# Designing a minibinder for an AbiEi family protein

The binder covers a mostly helical surface at the C-terminal end of the target sequence, where hydrophobic side chains lie among charged ones. The target is a type IV toxin-antitoxin system AbiEi family antitoxin domain-containing protein from *Enterococcus faecium*.

Target sequence: MYLAQSIYSRGIFSHETALDLFQVGTYIPKKINMMFPKGYNVSKEKLDQYAIQPHYTNKENFDLGVTETESFYGNKILVYDLERTLCDMWNPRYKASVEVKQEALKEYMTSTSRNTNKLRRYMDILKSPKEMTLYMLPLY

Starting binder: HSDKEKPIEFMYEQIVTYAKFMTLLIEYVANGMKDEEDEDLDEDDKELMELAKKFAKEYDPKLLIIEGLIILIIQIIKLLIKIA

The binder has 84 residues in three helices. Below, residues numbered up to 84 are the binder's, and higher numbers are the target's. All structures and binding outcomes here are computed predictions, not measurements. Each mutant is compared with the reference, the best design so far, beginning with the starting binder.

## Mutant 1: Lys6Glu + Gln14Leu

In helix 1, Lys6 rests against the target's Asn117, while Gln14 touches Thr133 and hydrogen-bonds to Tyr140. Are these changes bad news for binding?

Result: No, predicted binding rises sharply, and this mutant becomes the reference. Glu6 forms a salt bridge with Arg114, hydrogen-bonds to Thr116 and touches Tyr140. Leu14 lies against Thr133, Leu137 and Tyr140. An acid probably suits the basic neighborhood, and leucine the hydrophobic patch, but their contributions cannot be separated.

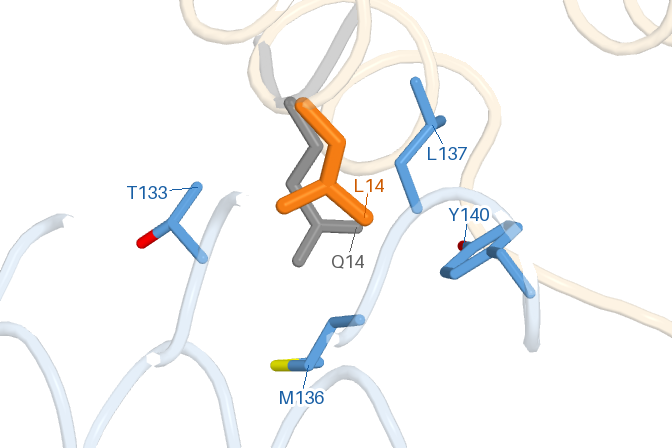
Gln14Leu beside Thr133, Met136, Leu137 and Tyr140, with the old side chain gray, the new one orange and target residues blue. Throughout, dashed lines are the polar contacts of just the one model drawn; the discussion ignores those that don't recur across predictions.

## Mutant 2: Lys4Leu + Gln75Arg

Lys4 in helix 1 grazes Thr112 and Arg114, and Gln75 in helix 3 meets Leu137. Is binding better afterward, or not?

Result: Not better; the prediction is about the same, and the reference stays. Leu4 makes no lasting contact. Arg75 keeps Leu137 and hydrogen-bonds to the Tyr140 backbone, perhaps offset by Glu6 losing its bond to Thr116.

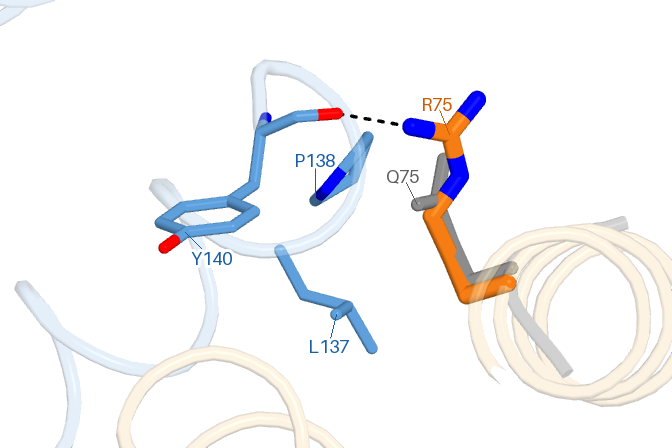
Gln75Arg with the target's Leu137, Pro138 and Tyr140.

## Mutant 3: Glu6His + Glu47Leu

Glu6 engages Arg114, Thr116 and Tyr140, while Glu47 in helix 2 hydrogen-bonds to the Lys130 backbone. How does binding shift, if at all?

Result: It is predicted to shift far downward. Neither new residue holds the target, and the binder's Asp44 loses its salt bridge to Lys130. Losing polar anchors on two helices is the likely cost.

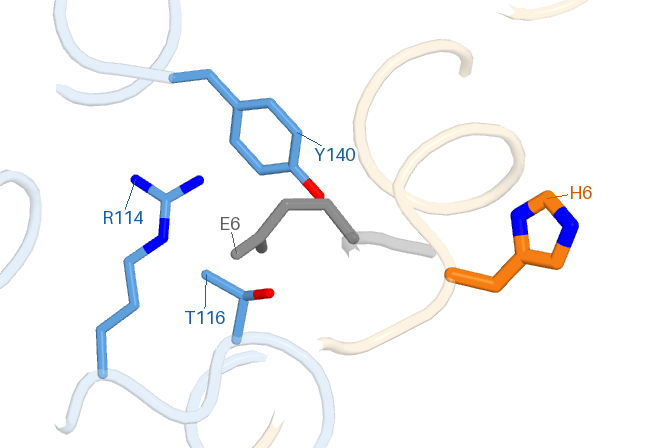
Glu6His with the target's Arg114, Thr116 and Tyr140.

## Mutant 4: Pro7Glu + Tyr59Gly

Pro7 in helix 1 touches Asn117, and its backbone hydrogen-bonds to Tyr140. Tyr59, in a loop, has no steady partner on the target. Is this a stronger or weaker binder?

Result: Stronger, as modelled, so both changes join the reference. Glu7 keeps the backbone bond, and Asp3 gains one to Asn117. However, Glu6 loses its bonds to Arg114 and Thr116, and Lys54 its salt bridge to Glu131. The contacts do not readily explain the gain.

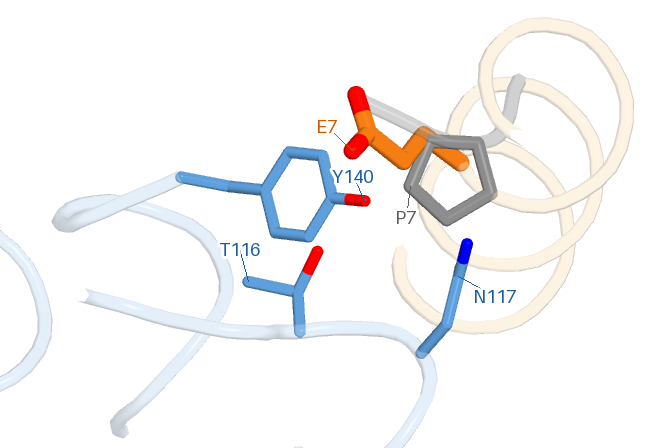
Pro7Glu with the target's Thr116, Asn117 and Tyr140.

## Mutant 5: Ile15Gly + Ile71Tyr

Ile15 in helix 1 presses on Leu137, and Ile71 in helix 3 on Pro138. Is binding gained or reduced?

Result: Predicted binding is greatly reduced. Tyr71 still meets Pro138, but Gly15 hardly reaches Leu137, and Leu14 loses it too. Glycine probably leaves a gap and loosens the helix, while tyrosine may fit poorly.

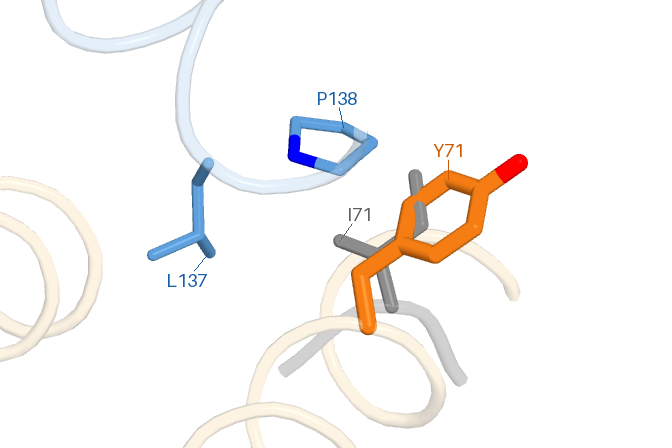
Ile71Tyr with the target's Leu137 and Pro138.

## Mutant 6: Leu14Phe + Asp44Ser

Leu14 contacts Thr133, Leu137 and Tyr140, and Asp44 in helix 2 pairs with Lys130. Do these changes hurt binding?

Result: Yes, computed binding suffers. Phe14 additionally reaches Arg120, Met123 and Met136, but Ser44 only brushes Lys130, and Glu7 loses its bond to Tyr140. The missing salt bridge or the ring's bulk may outweigh the wider contact.

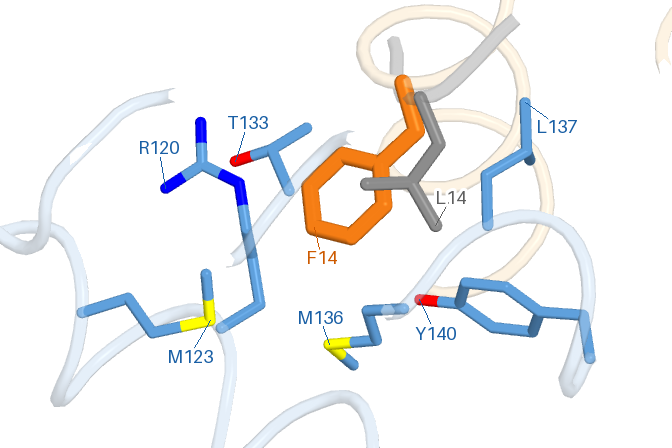
Leu14Phe with the target's Arg120, Met123, Thr133, Met136, Leu137 and Tyr140.

## Mutant 7: Met11Leu + Ile74Lys

Met11 in helix 1 leans on Tyr140, while Ile74 in helix 3 makes no lasting target contact. Does binding improve, or not?

Result: No, it is predicted to stay about level, so neither change is kept. Leu11 still meets Tyr140, and Lys74 finds no partner on the target. Leucine seems an adequate hydrophobic stand-in.

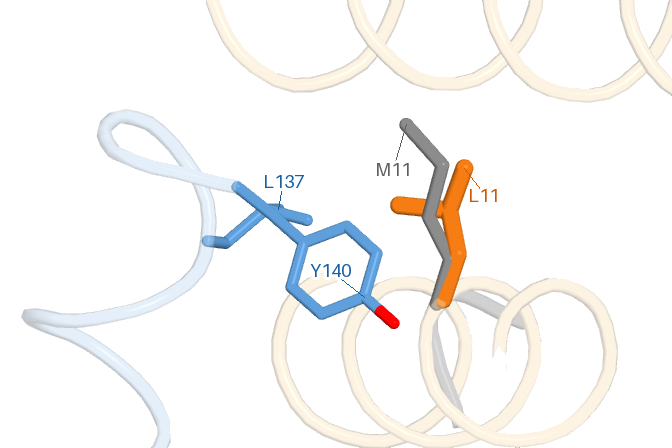
Met11Leu with the target's Leu137 and Tyr140.

## Mutant 8: Glu47Gly + Leu51Trp

In helix 2, Glu47 holds the Lys130 backbone, and Leu51 lies across Lys130 and Glu131. Which way, if any, does binding move?

Result: Downward, in the prediction. Trp51 meets Glu131 and Tyr135, while Gly47 only grazes Glu131. The lost hydrogen bond may be responsible, as may a more flexible helix or the large ring.

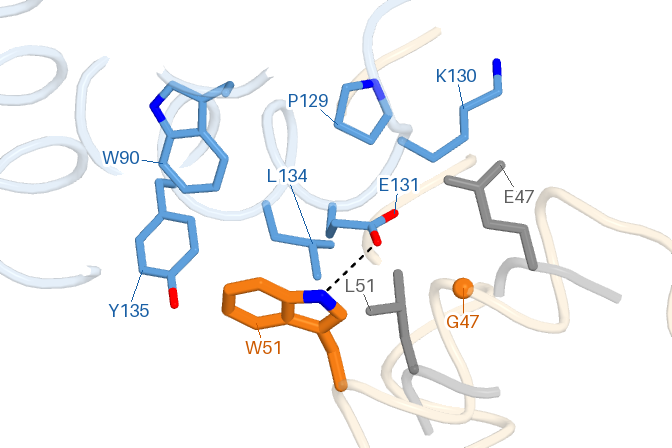
Glu47Gly + Leu51Trp with target residues including Lys130, Glu131 and Tyr135.

## Mutant 9: Glu6Asp + Tyr18Ile

Glu6 now hydrogen-bonds to Asn117, and Tyr18 in helix 1 covers Leu134 and Leu137. Would you call this mutant stronger or weaker?

Result: Much weaker, as computed. Asp6 trades the Asn117 bond for a backbone bond to Arg120. Ile18 touches both leucines, but Leu48 leaves Leu134. Glutamate's reach, the aromatic ring or both may matter.

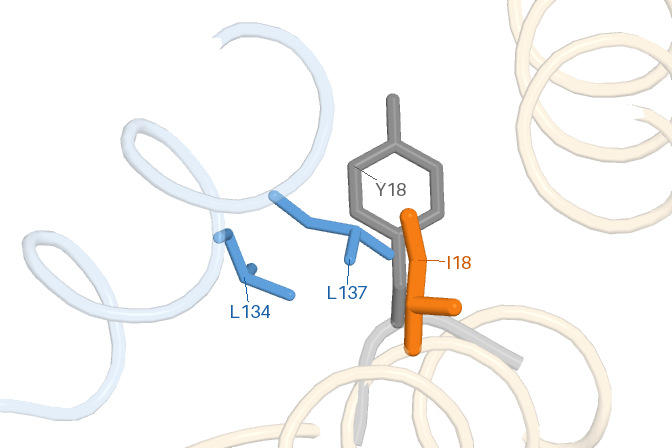
Tyr18Ile with the target's Leu134 and Leu137.

## Mutant 10: Met11Ile + Glu47Asn

Met11 sits against Tyr140, and Glu47 bonds to the Lys130 backbone. Is binding gained or reduced?

Result: Modelled binding is reduced. Ile11 retains Tyr140, but Asn47 disengages, and the Asp44 salt bridge breaks. As with leucine and glycine at position 47, a looser hold on Lys130 is a plausible cause.

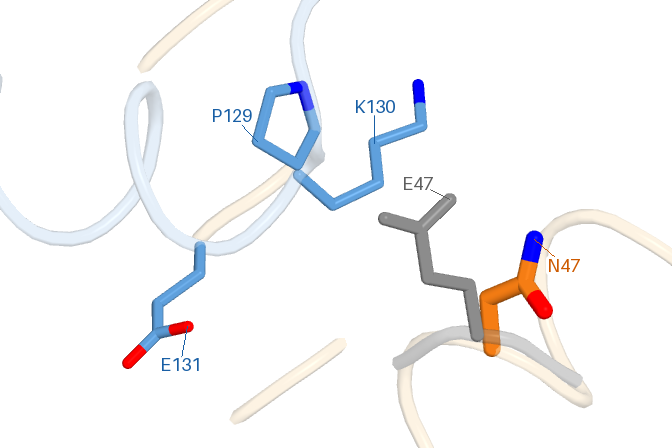
Glu47Asn with the target's Pro129, Lys130 and Glu131.

## Mutant 11: Glu7Val + Glu13Tyr

In helix 1, Glu7 bonds through its backbone to Tyr140, and Glu13 pairs with Arg120 near the like-charged Asp124. Is this pair of changes bad news?

Result: Yes, predicted binding falls. Val7 touches Tyr140 without the hydrogen bond, and Tyr13 rests on Arg120 and Thr133. The lost polar links probably outweigh any relief from charge repulsion.

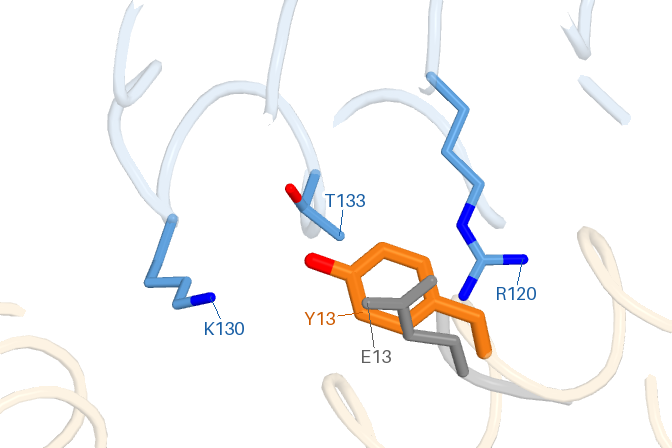
Glu13Tyr with the target's Arg120, Lys130 and Thr133.

## Mutant 12: Leu14His + Ile71Phe

Leu14 nestles among Thr133, Leu137 and Tyr140, and Ile71 meets Pro138. Is binding better, or not?

Result: Not better; it is predicted to be far worse. His14 gains Met136 and a hydrogen bond to Tyr140 but leaves Leu137, while Phe71 touches Leu137 and Pro138. Like the original glutamine, histidine may be too polar here, though the larger residue at 71 could also contribute.

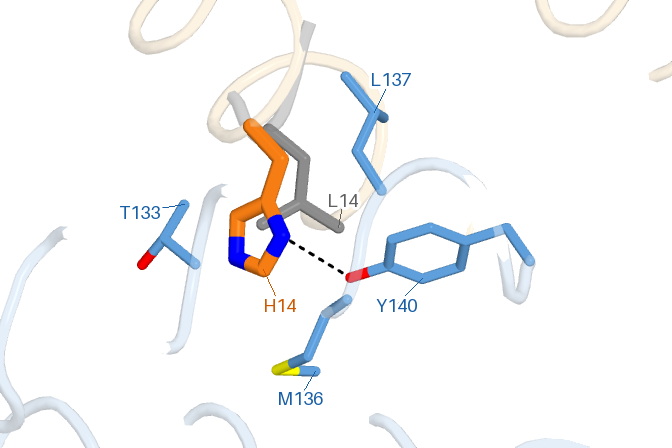
Leu14His with the target's Thr133, Met136, Leu137 and Tyr140.

## Mutant 13: Phe21Pro + Ile71Val

Phe21 in helix 1 covers Leu134, and Ile71 abuts Pro138. How does binding shift, if at all?

Result: Computed binding drops steeply. Both positions keep their partners, and Val71 adds Leu137, but helix 2 loses contacts with Lys130 and Leu134. Proline may distort helix 1 and unsettle its neighbor, although valine's share is unknown.

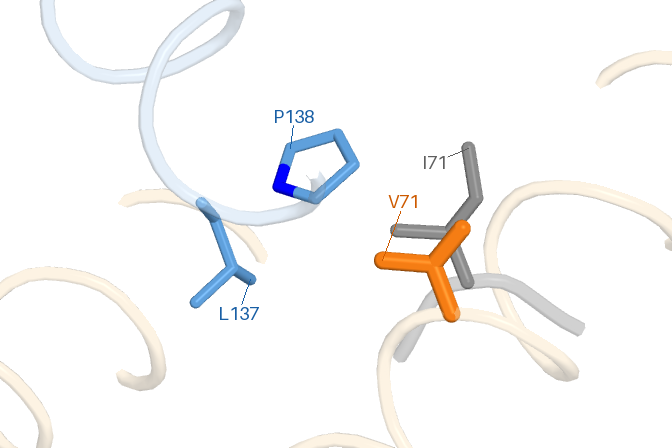
Ile71Val with the target's Leu137 and Pro138.

## Mutant 14: Thr17Glu + Gly68Leu

Thr17 in helix 1 touches Thr133, while Gly68 in helix 3 has no regular target contact. Is the resulting binder stronger or weaker?

Result: Weaker, by prediction. Glu17 keeps Thr133 and adds a salt bridge to Lys130, yet Leu48 and Phe55 lose Leu134 and Glu131, respectively. Glu17 may disturb helix 2's seating, or Leu68, still off the target, may crowd the binder's fold.

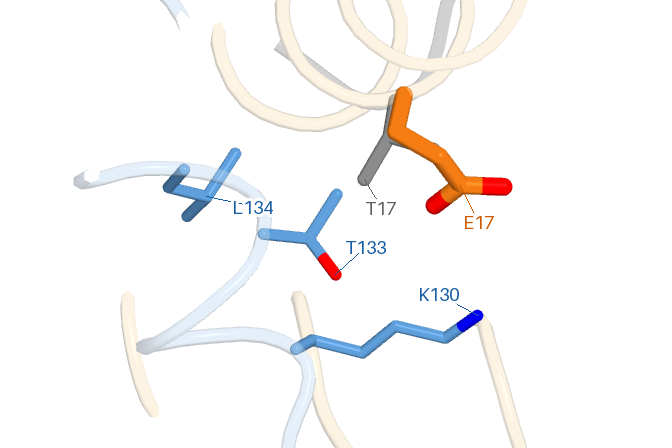
Thr17Glu with the target's Lys130, Thr133 and Leu134.

## Mutant 15: Glu6Gln + Leu72Arg

Glu6 bonds to Asn117, and Leu72 in helix 3 skims Leu137. Is binding gained or reduced?

Result: It is heavily reduced in the prediction. Gln6 only brushes Asn117 and Arg120. Arg72 hydrogen-bonds to the Tyr140 backbone, but Ile71 loses Pro138. Removing an acid and adding a base may both be unfavorable near the target's arginines.

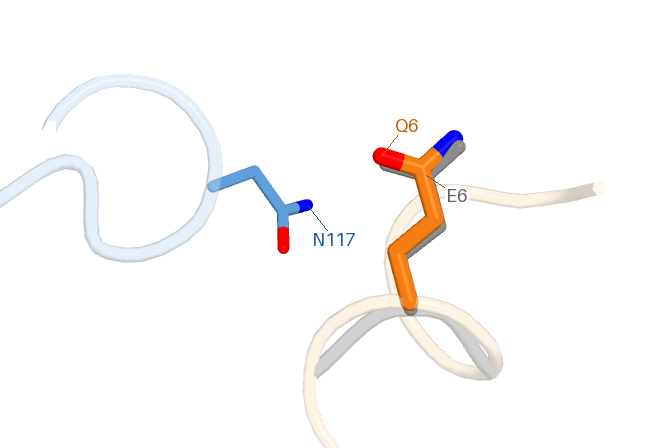
Glu6Gln with the target's Asn117.

## Mutant 16: Tyr18Phe + Leu72Val

Tyr18 spans Leu134 and Leu137, and Leu72 just reaches Leu137. Are these changes bad news for binding?

Result: No, the prediction is roughly neutral, and the reference stands. Phe18 keeps both leucines, while Val72 makes no lasting contact. The tyrosine hydroxyl appears dispensable.

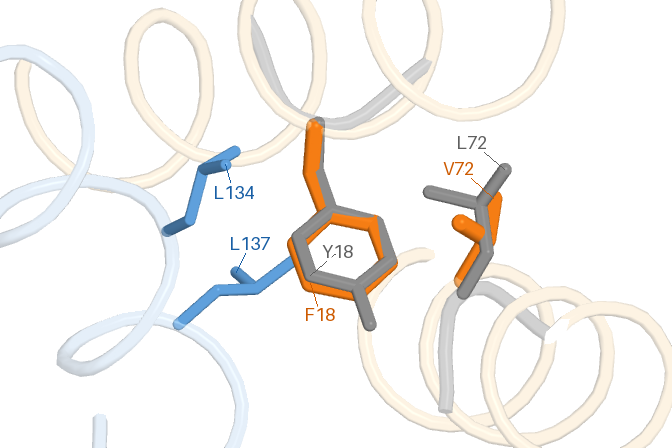
Tyr18Phe + Leu72Val with the target's Leu134 and Leu137.

## What this target wants

The best design is mutant 4, carrying Lys6Glu + Pro7Glu + Gln14Leu + Tyr59Gly. Its predicted binding is far better than the starting binder's, and its interface is modelled with confidence.

Final binder: HSDKEEEIEFMYELIVTYAKFMTLLIEYVANGMKDEEDEDLDEDDKELMELAKKFAKEGDPKLLIIEGLIILIIQIIKLLIKIA

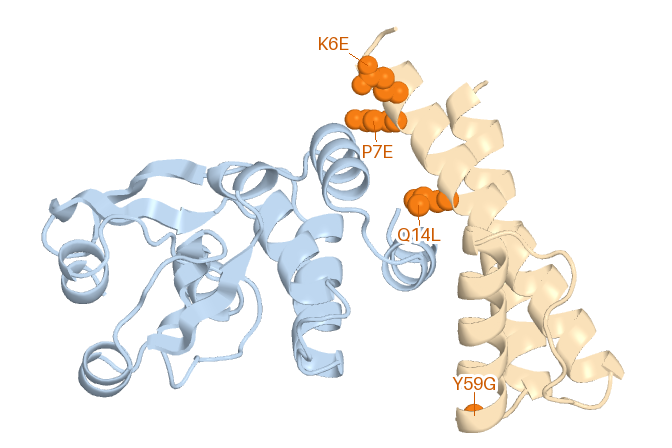
The final complex, with the target pale blue, the binder pale orange and side chains that differ from the start as orange spheres.

Because the changes come in pairs, preferences at single positions are inferences. The predictions favor a hydrophobic face on helix 1, formed by Phe10, Met11, Leu14, Ile15, Tyr18 and Phe21, against the target's Leu134, Met136, Leu137 and Tyr140. Position 14 appears to want a medium aliphatic side chain, and position 18 an aromatic ring. Position 11 also accepts leucine.

Around this face, they favor acids: Glu6 near Asn117, Glu7 beside Tyr140, Glu13 at Arg120, and Asp44 and Glu47 at Lys130. On helix 3, they favor keeping isoleucine at 71 against Pro138.

The predictions argue against replacing glutamate at 6 or 47, putting polar or bulky side chains at 14, and introducing glycine or proline at helical contact positions. They also discourage trading these anchors for extra contacts elsewhere.